Side-chain changes in a minibinder against a gamma-glutamylcyclotransferase family protein

A tryptophan on one of the target's helices marks the site examined here, which extends across neighboring loops bearing aromatic, proline and polar residues. The target is a gamma-glutamylcyclotransferase family protein from Gammaproteobacteria, and the 94-residue minibinder faces it with its first two helices. All structures and outcomes are computed, so each difference in binding is a prediction rather than a measurement.

Target sequence: MNHLHQAIQRCPRVAVYGTLKHGHRNHHWLNGADMLGQDRLTGITLYDLGPYPGAKLTPSTGVTVEVYAINAEQLARLDQLEGYFHHAPSQGLYNRTTLPTQYGDAWCYIYNPAVEQGSLMDSGEW

Starting binder sequence: HVNPEGLTREEKFERMGEAHRIAIQEAMAAGDQKLISLLGASQRGIAEVNLRPGPPDPDDLRETLSYIEKAIPRIGDPEVRDLMEDAKEILKHV

Each trial alters the working design, meaning the best binder so far. Replaced residues always belong to the binder.

For the binder carrying histidine in place of Gln33, trial 1 predicts that association with the target is favored over the starting design. The glutamine, on the second helix, only grazes the target's Ala114. Histidine hydrogen-bonds to that residue's backbone and lies against target residues Ala114, Val115 and Glu116. A flat, polar ring plausibly suits this stretch by offering both surface and a hydrogen bond. The change is carried forward.

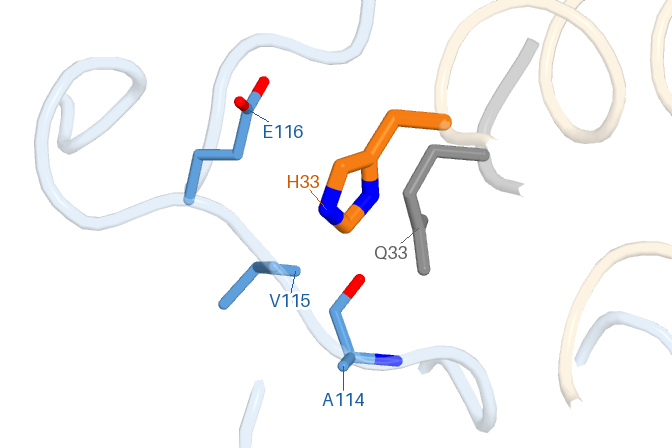
Histidine in place of Gln33 is shown with target residues Ala114, Val115 and Glu116, with the old side chain gray, the new one orange and the target's residues blue. In every panel, a dashed line is a polar contact in that particular model; only those that persist from model to model count as bonds in the text.

If asparagine is put in place of Gly40, as in trial 2, predicted binding is far poorer. This second-helix glycine lies just off the target's Tyr52 and Leu93. Asparagine presses on both, while the binder's Ala47 and Leu51 lose the target's Leu81, suggesting that a side chain here props the helix away. Glycine stays.

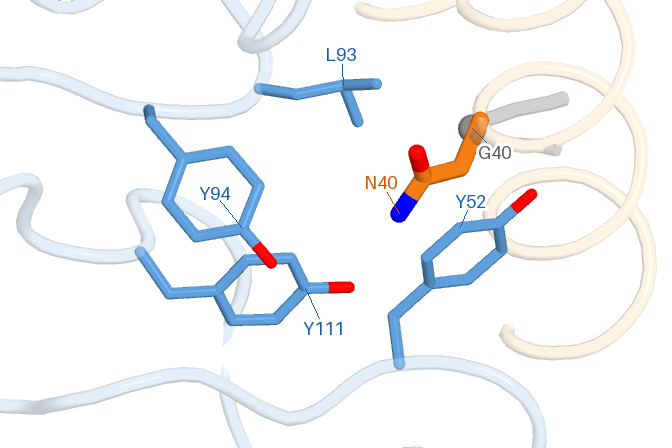
Asparagine in place of Gly40 is shown with target residues Tyr52, Leu93, Tyr94 and Tyr111.

Trial 3, leucine in place of Arg44 with methionine in place of Ala47, amounts to a downgrade in predicted binding. Leucine rests against the target's Tyr52 and Leu81 but gives up arginine's salt bridge to Glu82 and hydrogen bond to Thr19. Methionine, a turn along the second helix, adds contact with the target's Trp29. The lost polar bonds may outweigh the added nonpolar contact, though the two changes are not separated. Neither is kept.

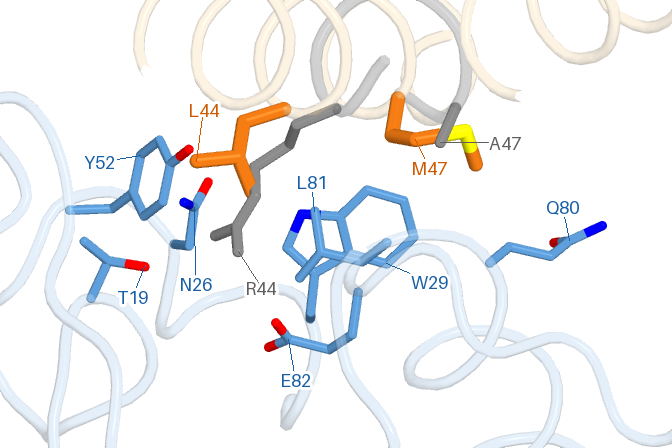
Leucine in place of Arg44 and methionine in place of Ala47 are shown with target residues including Thr19, Trp29, Leu81 and Glu82.

In trial 4, the variant with leucine in place of Ala41 is expected to gain affinity. Alanine scarcely reaches the target loop bearing Pro51 and Tyr52, whereas leucine extends from the second helix to meet both rings, probably burying more nonpolar surface. Leu41 joins the working design.

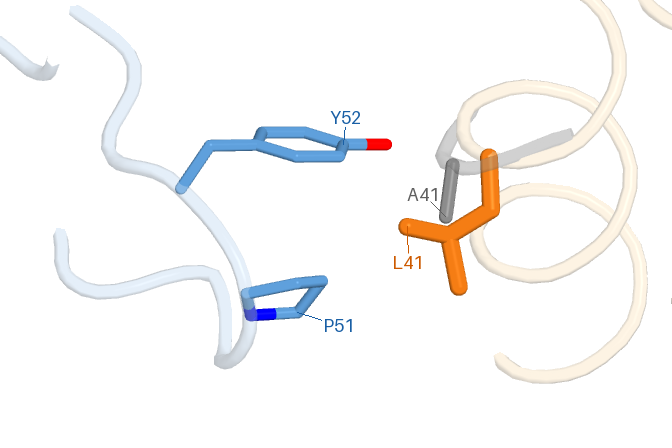
Leucine in place of Ala41 is shown with target residues Pro51 and Tyr52.

Where trial 5 puts asparagine in place of His33 and arginine in place of Gln43, modelled affinity slips. Asparagine only brushes the target's Glu116, on which histidine rests. Arginine keeps glutamine's hydrogen bond to the target backbone at Leu81 and adds one at Gln80. Extra hydrogen bonding is thus no guarantee of a gain, although either change could be responsible. Both are dropped.

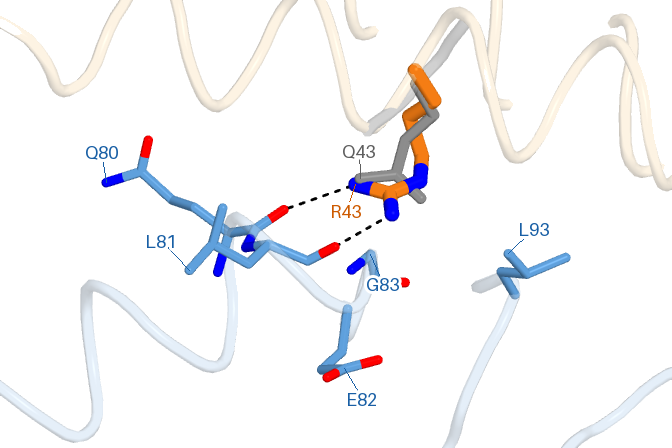
Arginine in place of Gln43 is shown with target residues Gln80, Leu81, Glu82, Gly83 and Leu93.

For the binder carrying tryptophan in place of Gly40, in trial 6, computed association is strongly disfavored relative to the working design. The indole meets the target's Tyr52 and Leu93, but the binder's Leu41 loses its hold on the target's Pro51 and Tyr52. The binder's Arg44 also comes near the like-charged Arg25 of the target. As with asparagine, the likely problem is lack of room, and glycine stays.

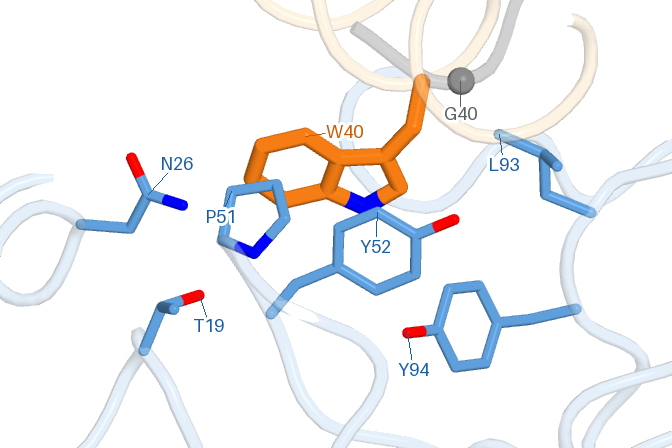
Tryptophan in place of Gly40 is shown with target residues including Pro51, Tyr52 and Leu93.

If alanine is put in place of Ser42 and serine in place of Asp77, as in trial 7, predicted binding is comparable. These positions, on the second helix and in a loop respectively, make no lasting target contact before or after. The working design is unchanged.

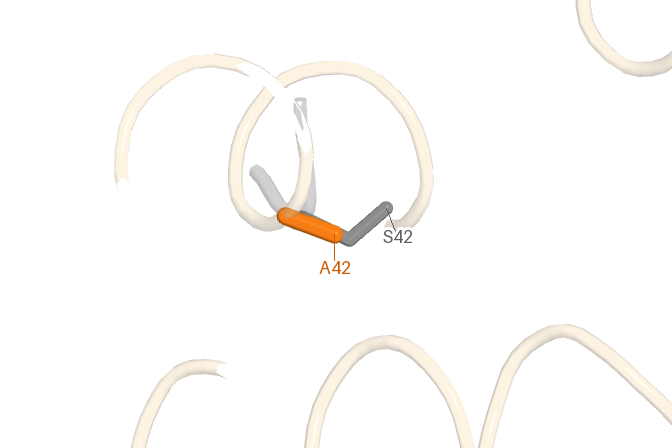
Alanine in place of Ser42 is shown, with no target residue near enough to draw.

Trial 8, leucine in place of both Ile24 and Gln43, counts as an upgrade to predicted binding. On the first helix, Leu24 settles onto the target's Gly92 and Leu93, which isoleucine only skims. On the second, Leu43 trades a hydrogen bond to the target's Leu81 backbone for contact with its Phe85. Better nonpolar cover of these loop residues may explain the gain, but the credit cannot be divided. Both changes are carried forward.

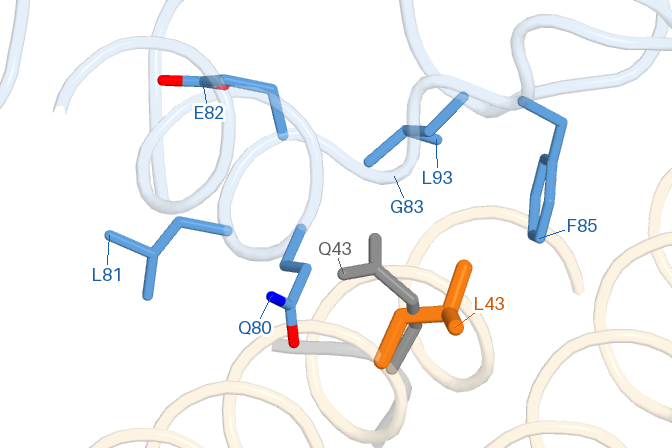
Leucine in place of Gln43 is shown with target residues including Leu81, Gly83, Phe85 and Leu93.

In trial 9, the variant with isoleucine in place of Leu24 and arginine in place of Met28 is expected to keep the working design's affinity. Isoleucine holds the target's Leu93 but loses Gly92. Arginine, also on the first helix, retains methionine's contact with the target's Asn112 and Pro113 and hydrogen-bonds to the backbone of Ser90 and Asn112. The effects may cancel or may both be small. Neither change is adopted.

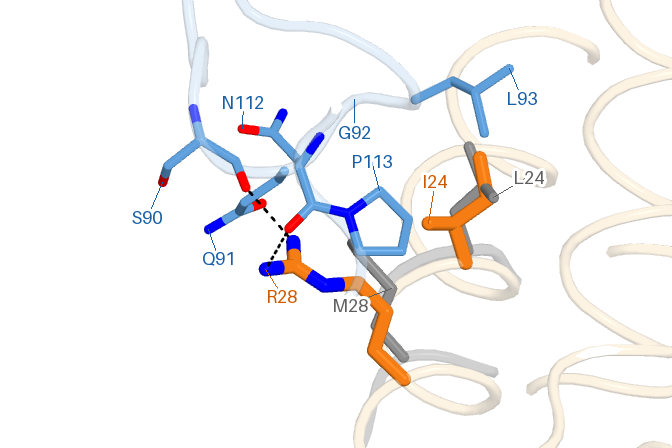
Arginine in place of Met28 and isoleucine in place of Leu24 are shown with target residues including Ser90, Gly92, Leu93 and Asn112.

Where trial 10 puts tyrosine in place of Ser37, modelled affinity is preserved. Serine, on the second helix, hardly meets the target's Pro51 and Tyr52, and the much larger ring makes only glancing contact with its Leu49, Tyr52 and Tyr111. Serine remains.

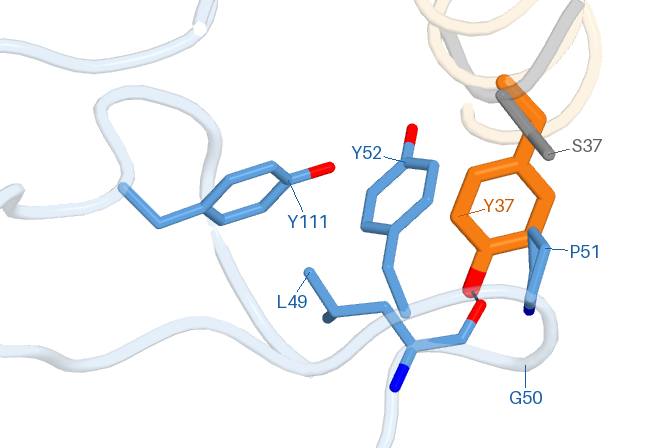
Tyrosine in place of Ser37 is shown with target residues including Leu49, Tyr52 and Tyr111.

For the binder carrying arginine in place of Ser37 and glutamate in place of Arg44, in trial 11, predicted association is on par with the working design. Arg37 reaches the target's Pro51. Glu44 forfeits the salt bridge to the target's Glu82 but forms another with its Arg25 and hydrogen-bonds to its Asn26. Having partners of both charges nearby may be why the reversal is tolerated. The pair is not retained.

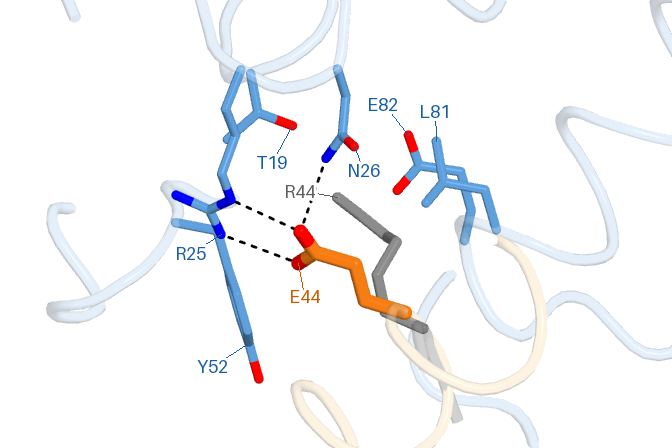
Glutamate in place of Arg44 is shown with target residues including Arg25, Asn26, Leu81 and Glu82.

If isoleucine is put in place of Glu48, as in trial 12, binding is expected to be comparable. Either side chain lies against the target's Trp29 from late in the second helix, which suggests that this contact does not need a charge. Glutamate stays.

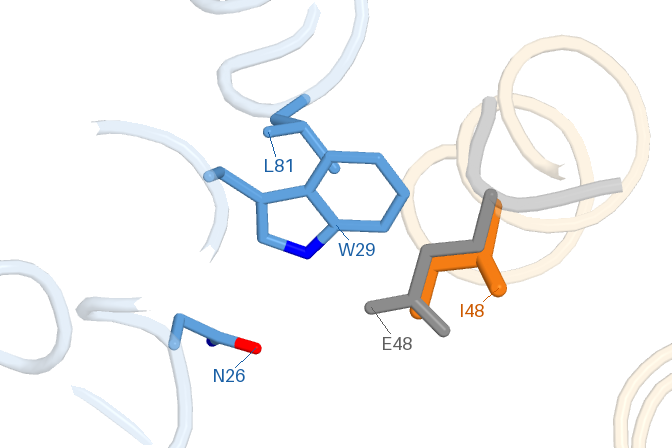
Isoleucine in place of Glu48 is shown with target residues Asn26, Trp29 and Leu81.

Trial 13, arginine in place of Met28 on its own, is a neutral change for predicted binding. Arginine again bonds to the target backbone at Ser90 and Asn112 and covers Pro113, while contact with the target's Gln91 goes. The new bonds may merely repay the cost of stripping water from a charged group. Methionine remains.

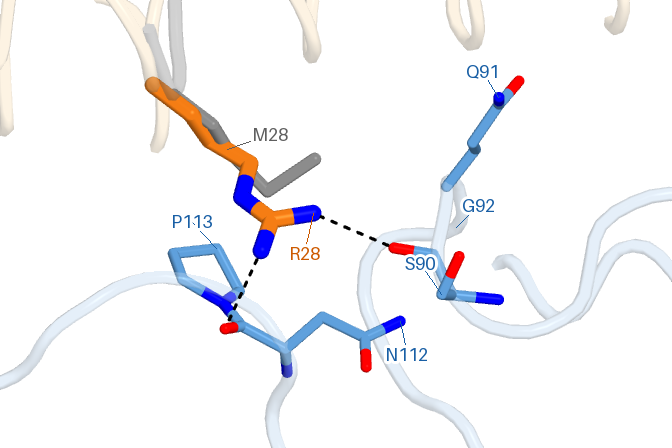
Arginine in place of Met28 is shown with target residues including Ser90, Gln91, Asn112 and Pro113.

In trial 14, the variant with tyrosine in place of Arg44 is predicted to match the working design's affinity. Tyrosine cannot form the salt bridge to the target's Glu82, but it stays against Leu81 and hydrogen-bonds to the target's Asn26 and Trp29. Together with the leucine and glutamate variants, this suggests that polar bonding here matters more than a particular charge. Arginine stays.

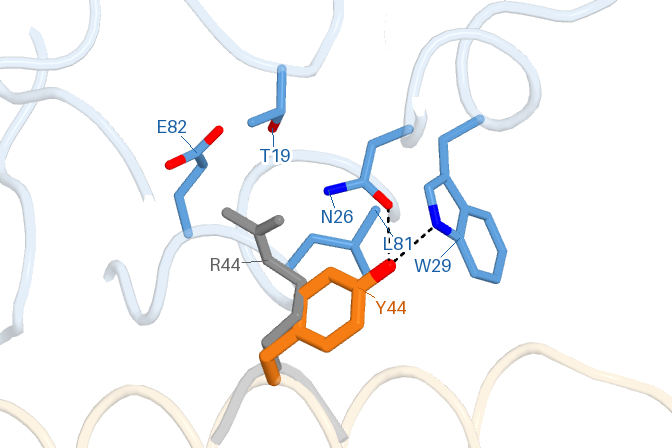
Tyrosine in place of Arg44 is shown with target residues including Asn26, Trp29, Leu81 and Glu82.

Where trial 15 puts threonine in place of Arg21, modelled affinity falls sharply. From the first helix, arginine lies along the target's Phe85 and Gln91 and hydrogen-bonds to its His87 and Gln91. Threonine keeps only Phe85, and the binder's Met28 and Leu43 also lose contacts. It seems too short to span this part of the target, and the change is discarded.

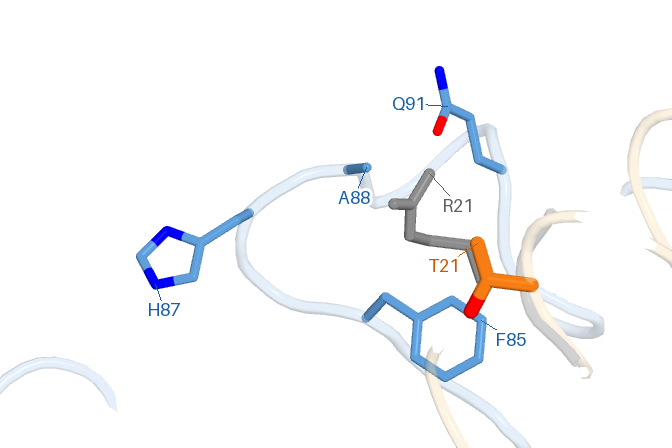
Threonine in place of Arg21 is shown with target residues Phe85, His87, Ala88 and Gln91.

For the binder carrying threonine in place of Glu18, in trial 16, computed association is level with the working design. The glutamate's hydrogen bond from the first helix to the target's His87 disappears without replacement, so it probably contributes little. The working design stands.

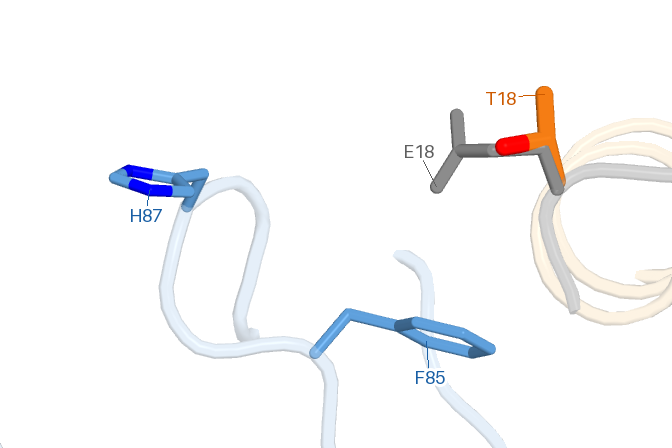
Threonine in place of Glu18 is shown with target residues Phe85 and His87.

If glutamate is put in place of Leu41, as in trial 17, predicted binding is similar. Glutamate loses the target's Tyr52 but still meets Pro51, perhaps through its methylene groups. Reaching that proline may be what distinguishes both residues from alanine. Leucine is retained.

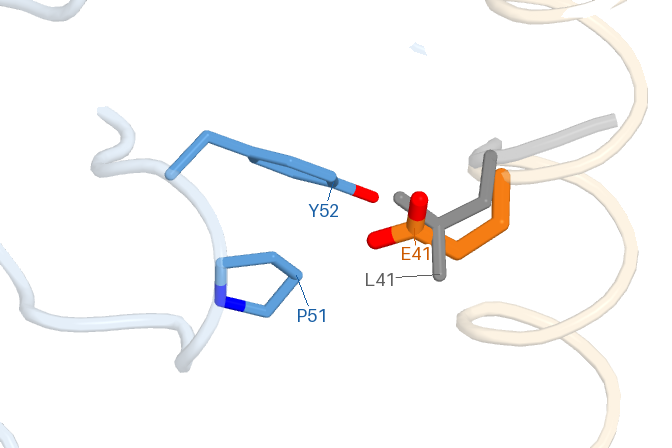
Glutamate in place of Leu41 is shown with target residues Pro51 and Tyr52.

Trial 18, threonine in place of Gly17 with arginine in place of Ser37, is neutral for predicted binding. Threonine, on the first helix, closes on the target's Phe85, and arginine touches the target's Pro51 and bonds to its Leu49 backbone. The binder's Leu24 loses the target's Gly92, but the contacts do not clearly explain the lack of gain. Neither change is kept.

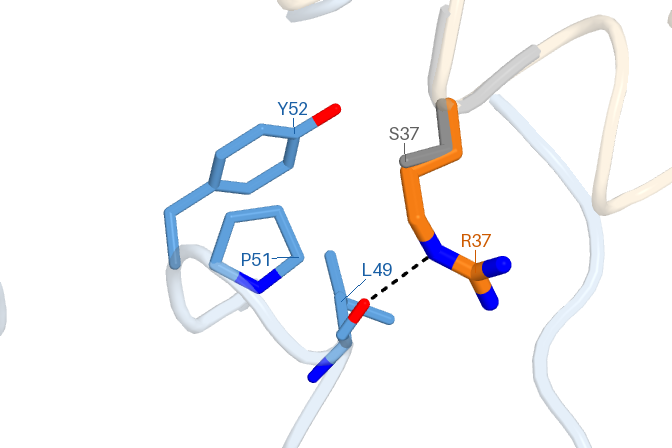
Arginine in place of Ser37 is shown with target residues Leu49, Pro51 and Tyr52.

In trial 19, the variant with asparagine in place of Ser37 and phenylalanine in place of Leu43 is expected to lose affinity. Asparagine bonds to the target's Leu49 backbone, and phenylalanine meets its Gly83 as well as Phe85, while the binder's Met28 loses the target's Gln91. Since position 37 tolerates other residues, crowding by the ring is a plausible but unproven cause. Both changes are dropped.

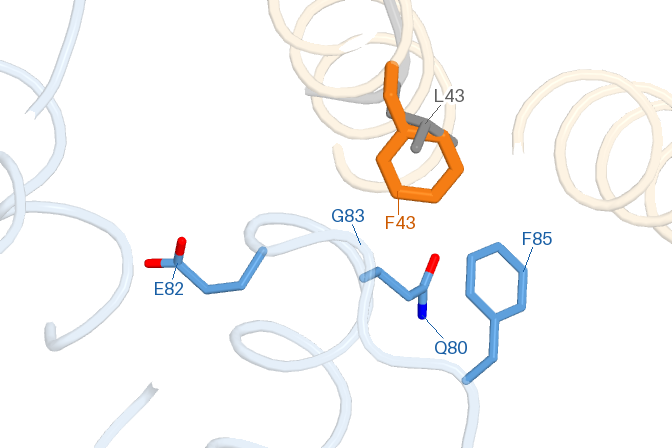
Phenylalanine in place of Leu43 is shown with target residues Gln80, Glu82, Gly83 and Phe85.

The best design overall carries histidine in place of Gln33 and leucine in place of Ile24, Ala41 and Gln43. Its predicted binding is far better than that of the start, and its interface is modelled with confidence.

Final binder sequence: HVNPEGLTREEKFERMGEAHRIALQEAMAAGDHKLISLLGLSLRGIAEVNLRPGPPDPDDLRETLSYIEKAIPRIGDPEVRDLMEDAKEILKHV

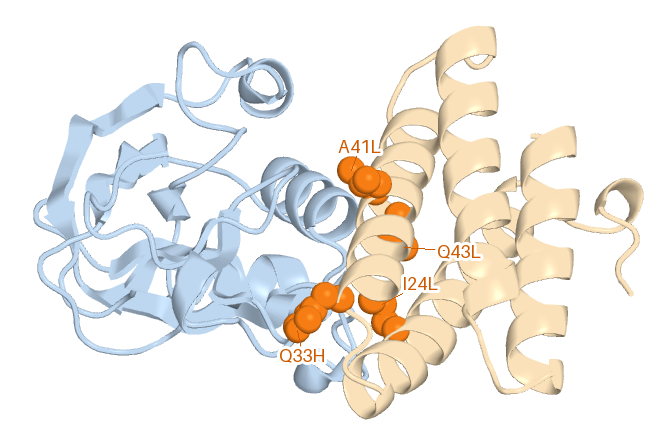
The final complex is shown with the target pale blue, the binder pale orange and the side chains that differ from the start as orange spheres.

On the binder's first helix, the predictions favor a long hydrogen-bonding side chain at position 21, where arginine spans the target's Phe85, His87 and Gln91. Methionine or arginine at 28 serves equally against the target's Asn112 and Pro113. Leucines at 24 and 43, favored as a pair, cover the target's Gly92, Leu93 and Phe85 from the two helices.

On the second helix, the predictions favor glycine at 40, a side chain at 41 long enough to reach the target's Pro51, and histidine at 33, although its contacts do not persist in the final model. Position 44 appears to suit a polar bonding group, whether positive, negative or neutral, while the binder's Ala47, Glu48 and Leu51 cover the target's helical surface around Trp29 and Leu81. Binder positions 18, 37 and 48 tolerate change. The clearest things to avoid are adding bulk at 40 and shortening Arg21. Less certainly, because they come only in paired changes, the predictions also discourage leucine at 44 and arginine or phenylalanine at 43.